# Mutating a minibinder against a sea cucumber lectin-like protein

The target is the putative alpha-N-acetylgalactosamine-specific lectin-like protein from Stichopus japonicus.

Target sequence: MYWISDYMLTWSEAVDRCHNSSNNGHLVHIDNEEENTEVYAILYEANRGYEYIWIGIHDSEKEGVWTYEDGSNLTYVNWGNGEPTGGWGYEEDCGVIRFGDYNDITCEEKYRFCCEYYVVIE

Starting minibinder: LSRKELIRIILMLKKALRLYAVVIGILTNKLNNSKNPKKRKRYIKMIASHIQRYKIAAKLLKEAESQ

Structure prediction before any mutation:
């Protein structure tokens, strides 16, 4: 399941918010083209497809080394043309999605975000 | 199954059905605009997968609403 915020946070704040919204919540973790299309579809339906939306990738632990939140290597990338550009001045960069494509942005910017979570059925 | 859990499942299934329909539409548009054989084959496979997911979710929704 996916959830799109109505408000803007920094990347780290968005990570915390997704974790607090459910037991297994995290920033959306895109593993393949099929999931990329699903995430874009949800953003498109919410009229947010044209915005930068935080997703669960970053290089803040090691400049130029992109990982998921947990530090694991990416299994899928959909960088837009010329991305990632790399930050000037050793800025930490975090991943956003816009029109279905990845972009890198300073992690201290504030954007809406997309959480992913599992529904628990007892 | 509690009533709250059942209502939550119904809402999840309705959201899933809407999602799958939108995905099929996006992929159909990509298919119609692509001449690359590898991309076309990939889009056809993804469309078929989402049609099947839609059918399963629709059946589950009908069952859940009958509870």
């Amino acid at each position: 399941m996916y959830w799109i915020s109505d408000y803007m946070l920094t990347w780290s704040e968005a990570v915390d918010r997704c974790h607090n919204s459910s037991n297994n919540g995290h920033l959306v973790h895109i593993d393949n083209e099929e999931e990329n299309t699903e995430v874009y579809a949800i953003l498109y339906e919410a009229n947010r497809g044209y915005e930068y939306i935080w997703i669960g990738i970053h290089d803040s632990e090691k400049e130029g080394v992109w990982t998921y939140e947990d530090g694991s290597n990416l299994t899928y990338v959909n960088w837009g043309n010329g991305e990632p550009t790399g930050g000037w001045g050793y800025e930490e960069d975090c991943g956003v999605i816009r029109f279905g494509d990845y972009n890198d942005i300073t992690c201290e910017e504030k954007y809406r975000f997309c959480c992913e979570y599992y529904v628990v059925i007892e | 199954l509690s009533r709250k859990e059942l209502i939550r499942i119904i809402l999840m299934l309705k959201k899933a059905l809407r999602l799958y329909a939108v995905v099929i539409g996006i992929l159909t548009n990509k298919l119609n605009n692509s001449k690359n054989p590898k991309k076309r084959k990939r889009y056809i496979k993804m469309i078929a997968s989402h049609i099947q997911r839609y059918k399963i979710a629709a059946k589950l929704l009908k069952e859940a609403e009958s509870q």

Nothing here was measured: all structures and outcomes are computed predictions.

## Trial 1: M46→K and R53→N

According to the structural model, M46→K with R53→N decreased binding. Both mutations sat in the binder's second helix, where one added a positive charge and the other removed one. Neither the starting design nor this variant could be placed reliably on the target, so there were no contacts to explain the drop. The starting sequence remained the working design.

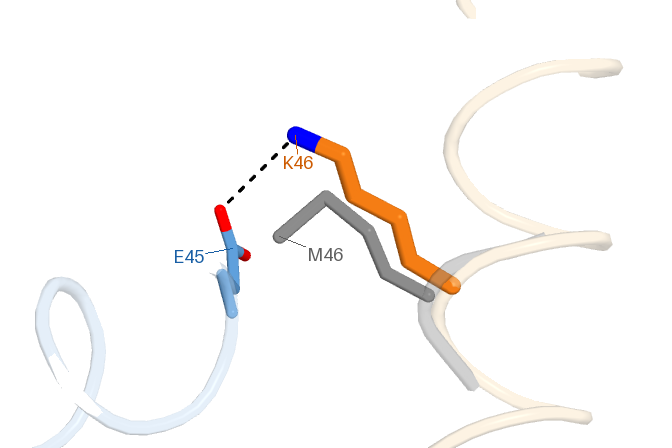
M46→K near target E45, with the old binder laid onto the new pose; old side chains are gray, new ones orange and target residues blue. These views use one predicted model apiece and draw its polar contacts as dashes; the text counts only contacts that most of the models share.

## Trial 2: L19→Y and V22→K

With L19→Y and V22→K built in, the binder was predicted to be a looser partner. Two aliphatic side chains in the first helix gave way to a bulky aromatic and a charged lysine. The binding mode stayed uncertain, neither mutation could be blamed individually, and both were dropped.

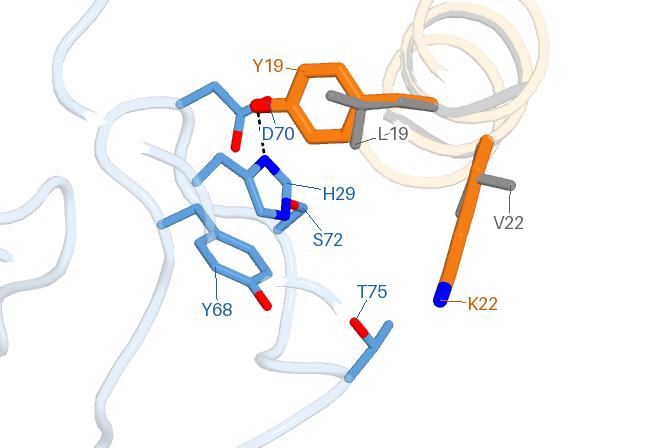
L19→Y and V22→K with target H29, Y68, D70, S72 and T75, the old binder laid onto the new pose.

## Trial 3: L27→Q and R42→N

The computed binding outlook for L27→Q with R42→N was negative. Polar amides replaced a leucine in the first helix and an arginine in the second. The model again offered no trustworthy arrangement to interpret, and the pair was set aside.

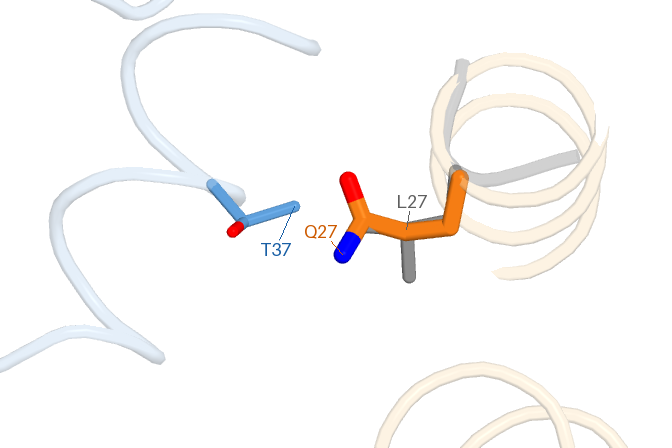
L27→Q near target T37, with the old binder laid onto the new pose.

## Trial 4: L27→Q

On its own, L27→Q also fell below the working design in predicted binding. Making this leucine polar was therefore unfavorable even with the binder's R42 intact. That suggested a preference for a hydrophobic side chain at position 27, though no dependable contacts backed it up. The leucine stayed.

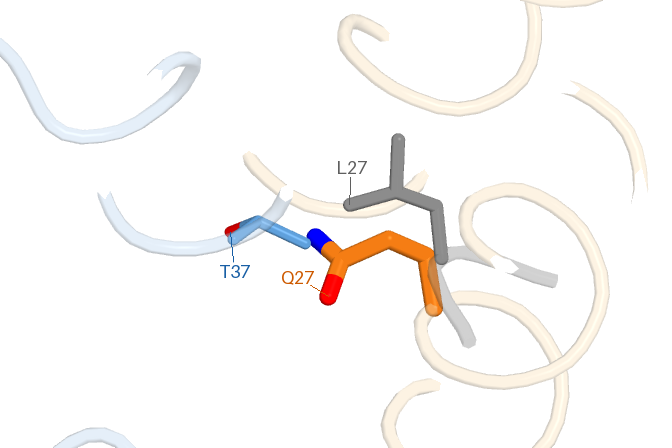
L27→Q beside target T37.

## Trial 5: K15→H and M46→R

K15→H together with M46→R was predicted to make the design bind worse. The first helix lost a lysine, while the second traded a nonpolar methionine for a positive charge. With the complex still unresolved, the cause was unclear, and neither was kept.

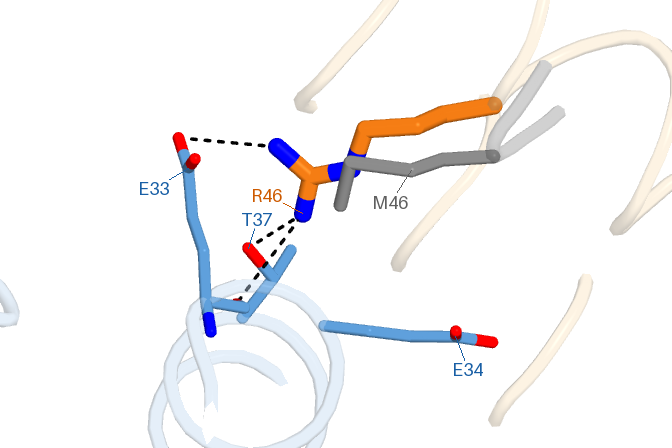
M46→R with target E33, E34 and T37.

## Trial 6: H50→F

I'd call H50→F a winner for predicted binding. With histidine at this second-helix position, the binder had no well-defined place on the target. With phenylalanine it settled against a helical stretch, the new ring resting on target E34 and E38.

Glutamates might seem odd partners for a hydrophobic ring, but each has a short hydrocarbon stem beneath its charged tip. Phenylalanine probably covered those stems better than the more polar histidine, while leaving the tips free to pair with the binder's R53. H50→F joined the working design.

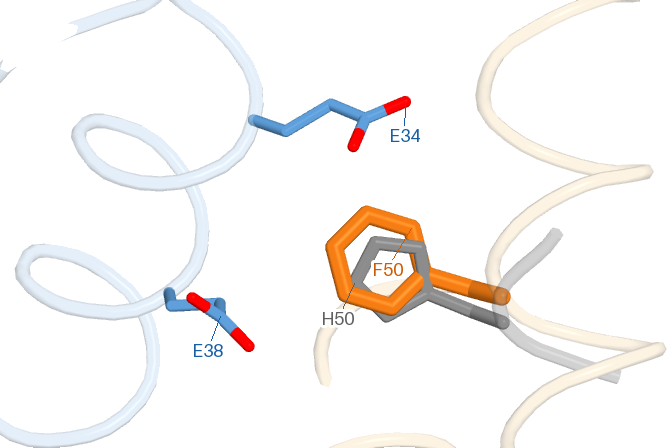
H50→F against target E34 and E38.

## Trial 7: V22→Q

The model indicated that V22→Q sharply decreased binding. The valine, in the first helix, had nestled against target A41 and E45, and with glutamine there the binder no longer docked convincingly. Alanine's methyl group offers an amide no hydrogen bond partner, so this spot probably called for a nonpolar side chain. The earlier setback involving V22→K fitted that reading. Valine was retained.

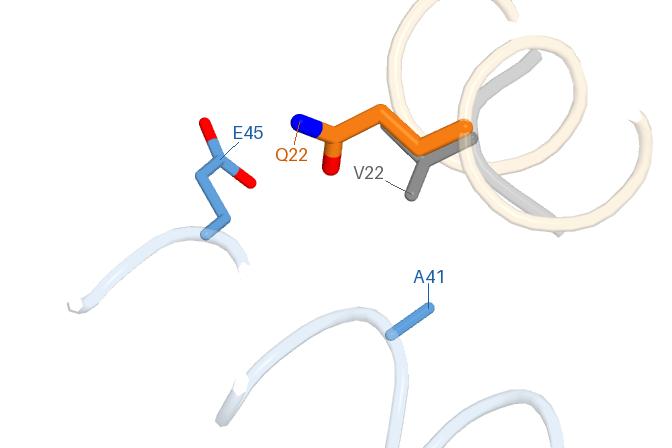
V22→Q with target A41 and E45.

## Trial 8: N36→S

Given N36→S, the binder was expected to be an essentially unchanged partner. Position 36 lay in the loop between its helices, and neither side chain touched the target consistently. Elsewhere, a hydrogen bond from binder E5 to the backbone of target E122 disappeared at no evident cost. The mutation was not adopted.

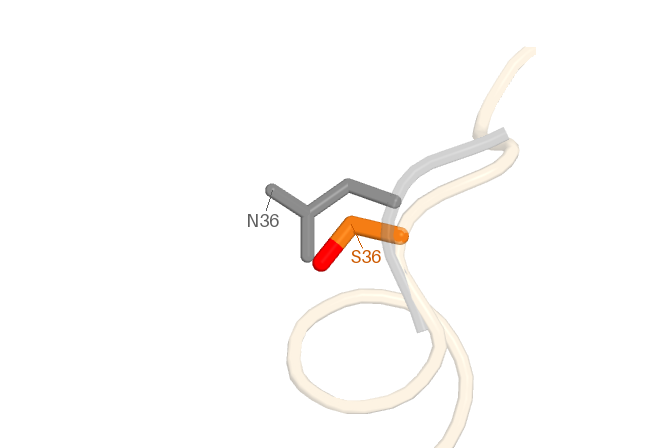
N36→S, with no target residue close enough to be drawn.

## Trial 9: R42→Q and R53→V

For R42→Q with R53→V, the predicted binding outlook was strongly negative. In the second helix, R42 had leaned on target E33 and formed a salt bridge with it, while R53 had bridged to target E34 and E38. Without the two arginines, the model lost confidence in the complex. Removing positive charge opposite such an acidic patch was the likely problem, although this trial could not say which arginine mattered more. Both were restored.

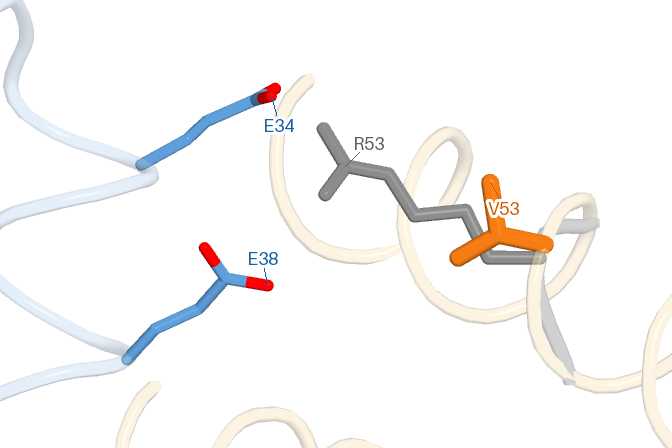
R53→V near target E34 and E38, with the variant laid onto the earlier design's pose.

## Trial 10: L19→I and A21→T

The prediction placed L19→I with A21→T above the working design. Both were in the first helix. L19 had touched target E38 and I42, whereas the isoleucine kept I42, left E38 and reached A41 and E45. Branching closer to the backbone may have suited the small hydrophobic patch formed by target A41 and I42.

Position 21 made no lasting contact as either alanine or threonine. That made the isoleucine the more obvious explanation, but the two were never separated, and both were carried forward.

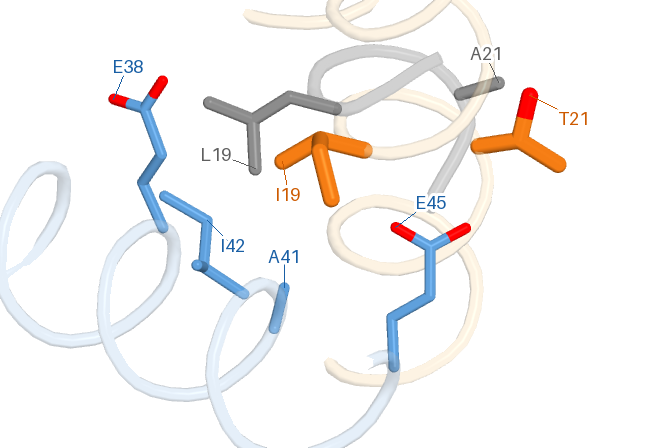
L19→I and A21→T with target E38, A41, I42 and E45.

## Trial 11: V22→I

V22→I made the design bind better in the model. By this point the valine touched only target A41. Isoleucine, one carbon larger, held on to A41 and extended to target Y44 and E45. Unlike the glutamine and lysine tried here, it added reach while staying nonpolar, which plausibly let it fill the space beside the tyrosine ring. It became part of the working design.

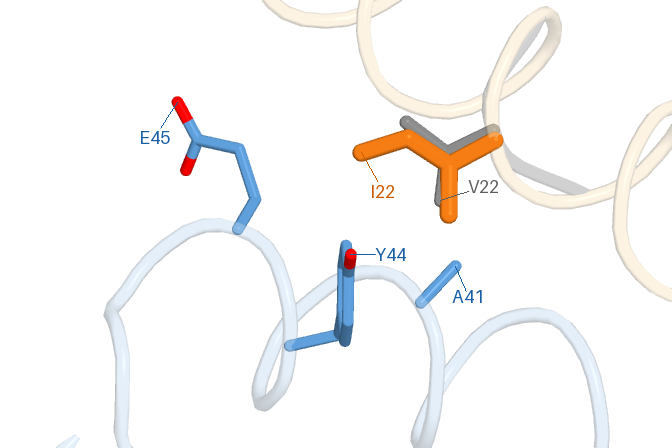
V22→I with target A41, Y44 and E45.

## Trial 12: M46→R

I'd call M46→R a heavy loser for predicted binding. The methionine had lain across target E33 and E34, and arginine left the binder without a reliable docking position.

On charge alone, arginine next to glutamates looks attractive. But methionine was apparently supplying nonpolar packing against their stems, and a bulky charged group may have been hard to accommodate there. The earlier pairs that put lysine or arginine at position 46 had also fared worse. Methionine stayed.

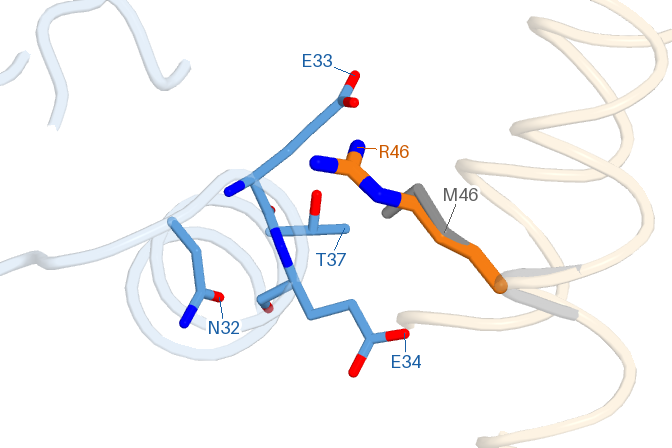
M46→R with target N32, E33, E34 and T37, the variant laid onto the earlier design's pose.

## Trial 13: G25→A and S66→A

In the structural model, G25→A with S66→A left binding about where it was. Alanine generally favors helices more than glycine or serine does. However, neither position 25 in the first helix nor position 66 at the end of the second engaged the target steadily, before or after. The working design went on without them.

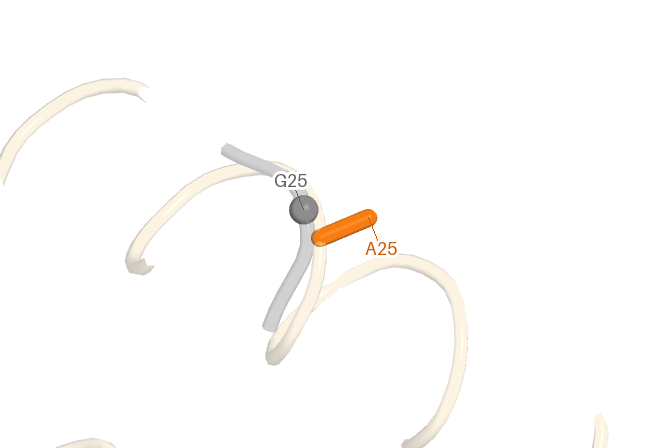
G25→A, with no target residue near enough to be drawn.

## Trial 14: L11→A and V23→A

Once L11→A and V23→A were introduced, the binder was predicted to be a tighter partner. Both trimmed side chains in the first helix. Position 11 had no regular contact in either form. V23 had pressed against target T37 and E38, while the alanine only grazed T37 and A41.

Around them, binder F50 gained contact with target T37 and binder K15 with target E45. Binder R42 stopped leaning on target E33 but kept its salt bridge. The smaller residue at 23 may have made room for the phenylalanine and let the helices seat better, though a contribution from L11→A could not be excluded. Both entered the working design.

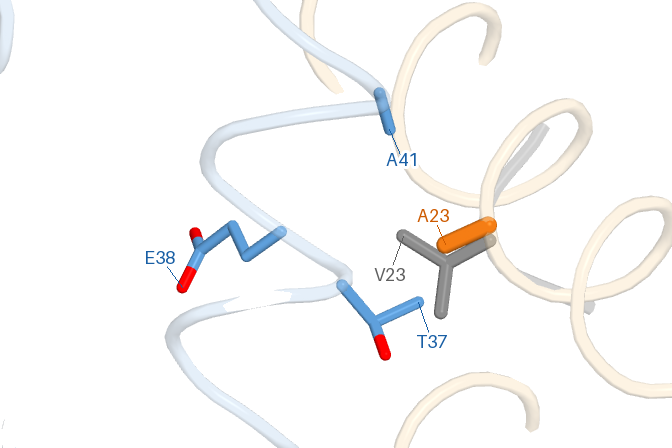
V23→A with target T37, E38 and A41.

## Trial 15: F50→V and R53→E

The modelled binding outlook for F50→V with R53→E was very poor. F50 had covered target E34, T37 and E38, and R53 had formed salt bridges to E34 and E38. After the swap, no credible pose remained. Valine probably could not span the same surface, and glutamate would be expected to repel the acids that arginine had attracted. Either could have done the damage, and both were discarded.

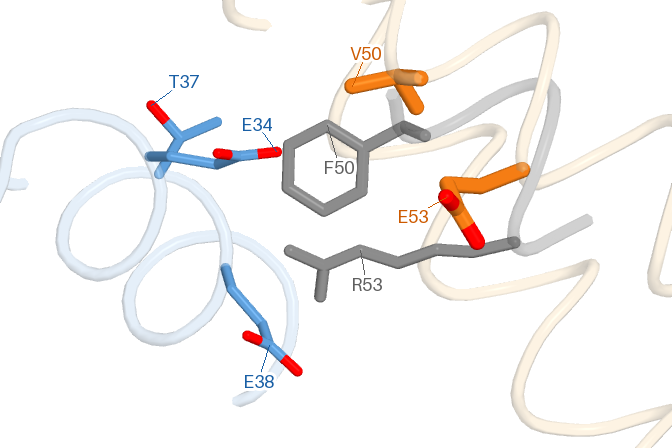
F50→V and R53→E with target E34, T37 and E38.

## Trial 16: M46→L

M46→L came out roughly level with the working design in predicted binding. Leucine rested on target E33 and E34 just as methionine had. Binder R42 regained its packing against E33, while binder I26 lost touch with target T37. Set beside the arginine result, this suggested that position 46 needed nonpolar character more than methionine's exact shape. With nothing gained, methionine was kept.

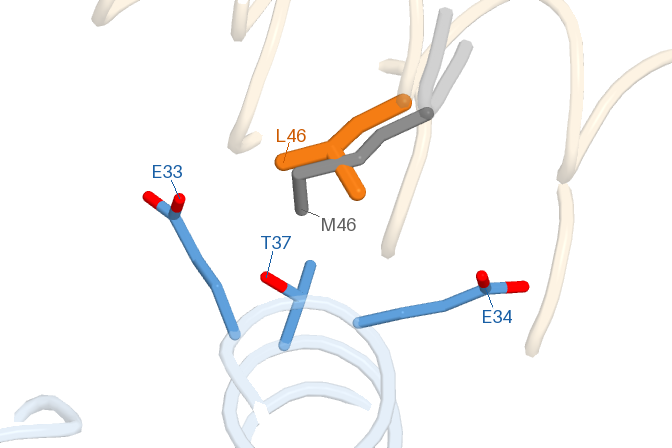
M46→L with target E33, E34 and T37.

## Trial 17: N29→Y and R42→D

N29→Y with R42→D was predicted to bind much as before. Position 29, in the first helix, stayed out of steady contact. Aspartate at 42 gave up the salt bridge to target E33, but binder K30 and K39 formed their own bridges to that glutamate, perhaps compensating.

R42 thus looked replaceable in this setting, hinting that R53 was the costlier loss in trial 9. Neither mutation was carried forward.

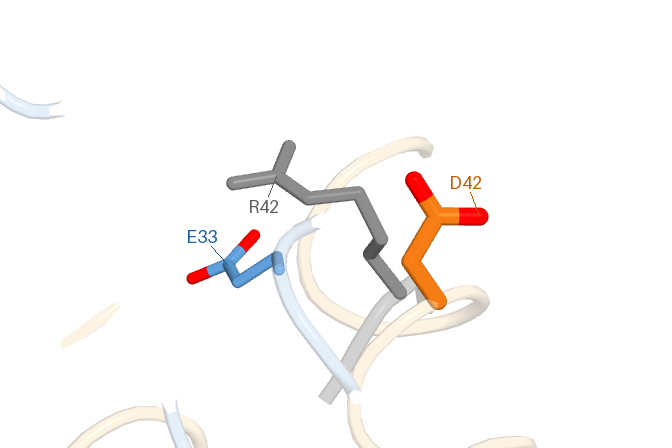
R42→D near target E33.

## The final design

The best design overall came from trial 14 and carried L11→A, L19→I, A21→T, V22→I, V23→A and H50→F. Its predicted binding was far better than that of the start, and its interface was modelled with confidence.

Final sequence: LSRKELIRIIAMLKKALRIYTIAIGILTNKLNNSKNPKKRKRYIKMIASFIQRYKIAAKLLKEAESQ

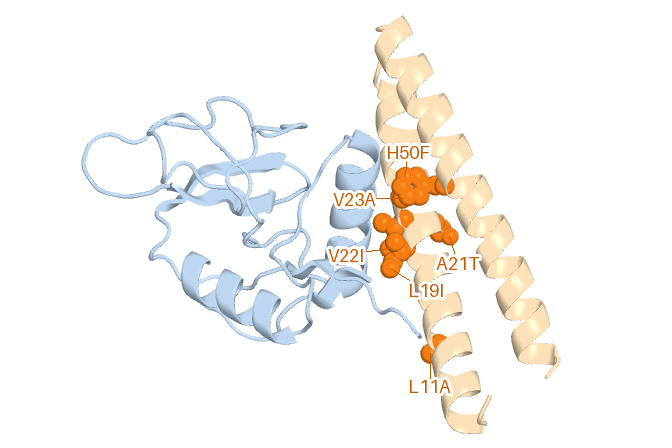
The final complex, with the target pale blue, the binder pale orange and side chains that differ from the start as orange spheres.

## What this target wants from a binder

The predictions favored a nonpolar core laid along the target's helical stretch from E33 to E45. On the binder's first helix, that meant isoleucines at 19 and 22, together covering target A41, I42, Y44 and E45. Binder I26 met target T37, Y40 and A41, and binder L27 also touched T37. Alanine suited position 23, at least alongside L11→A. On the second helix, the model preferred phenylalanine at 50, over target E34, T37 and E38, and methionine or leucine at 46, over target E33 and E34.

Around that core, the favored design met the target's glutamates with positive or polar side chains. Binder R53 paired with E34 and E38, R18 with E45, and the apparently replaceable R42 with E33. Binder K15 lay against E45, and S49 hydrogen-bonded to E34. Every variant that replaced R53 fared worse, although it was never mutated alone.

The predictions argued against polar or charged residues at binder positions 22, 27 and 46, and against shrinking F50 while reversing the charge at 53. Acidic as this site is, the model favored positive charge around the edge and nonpolar packing in the middle.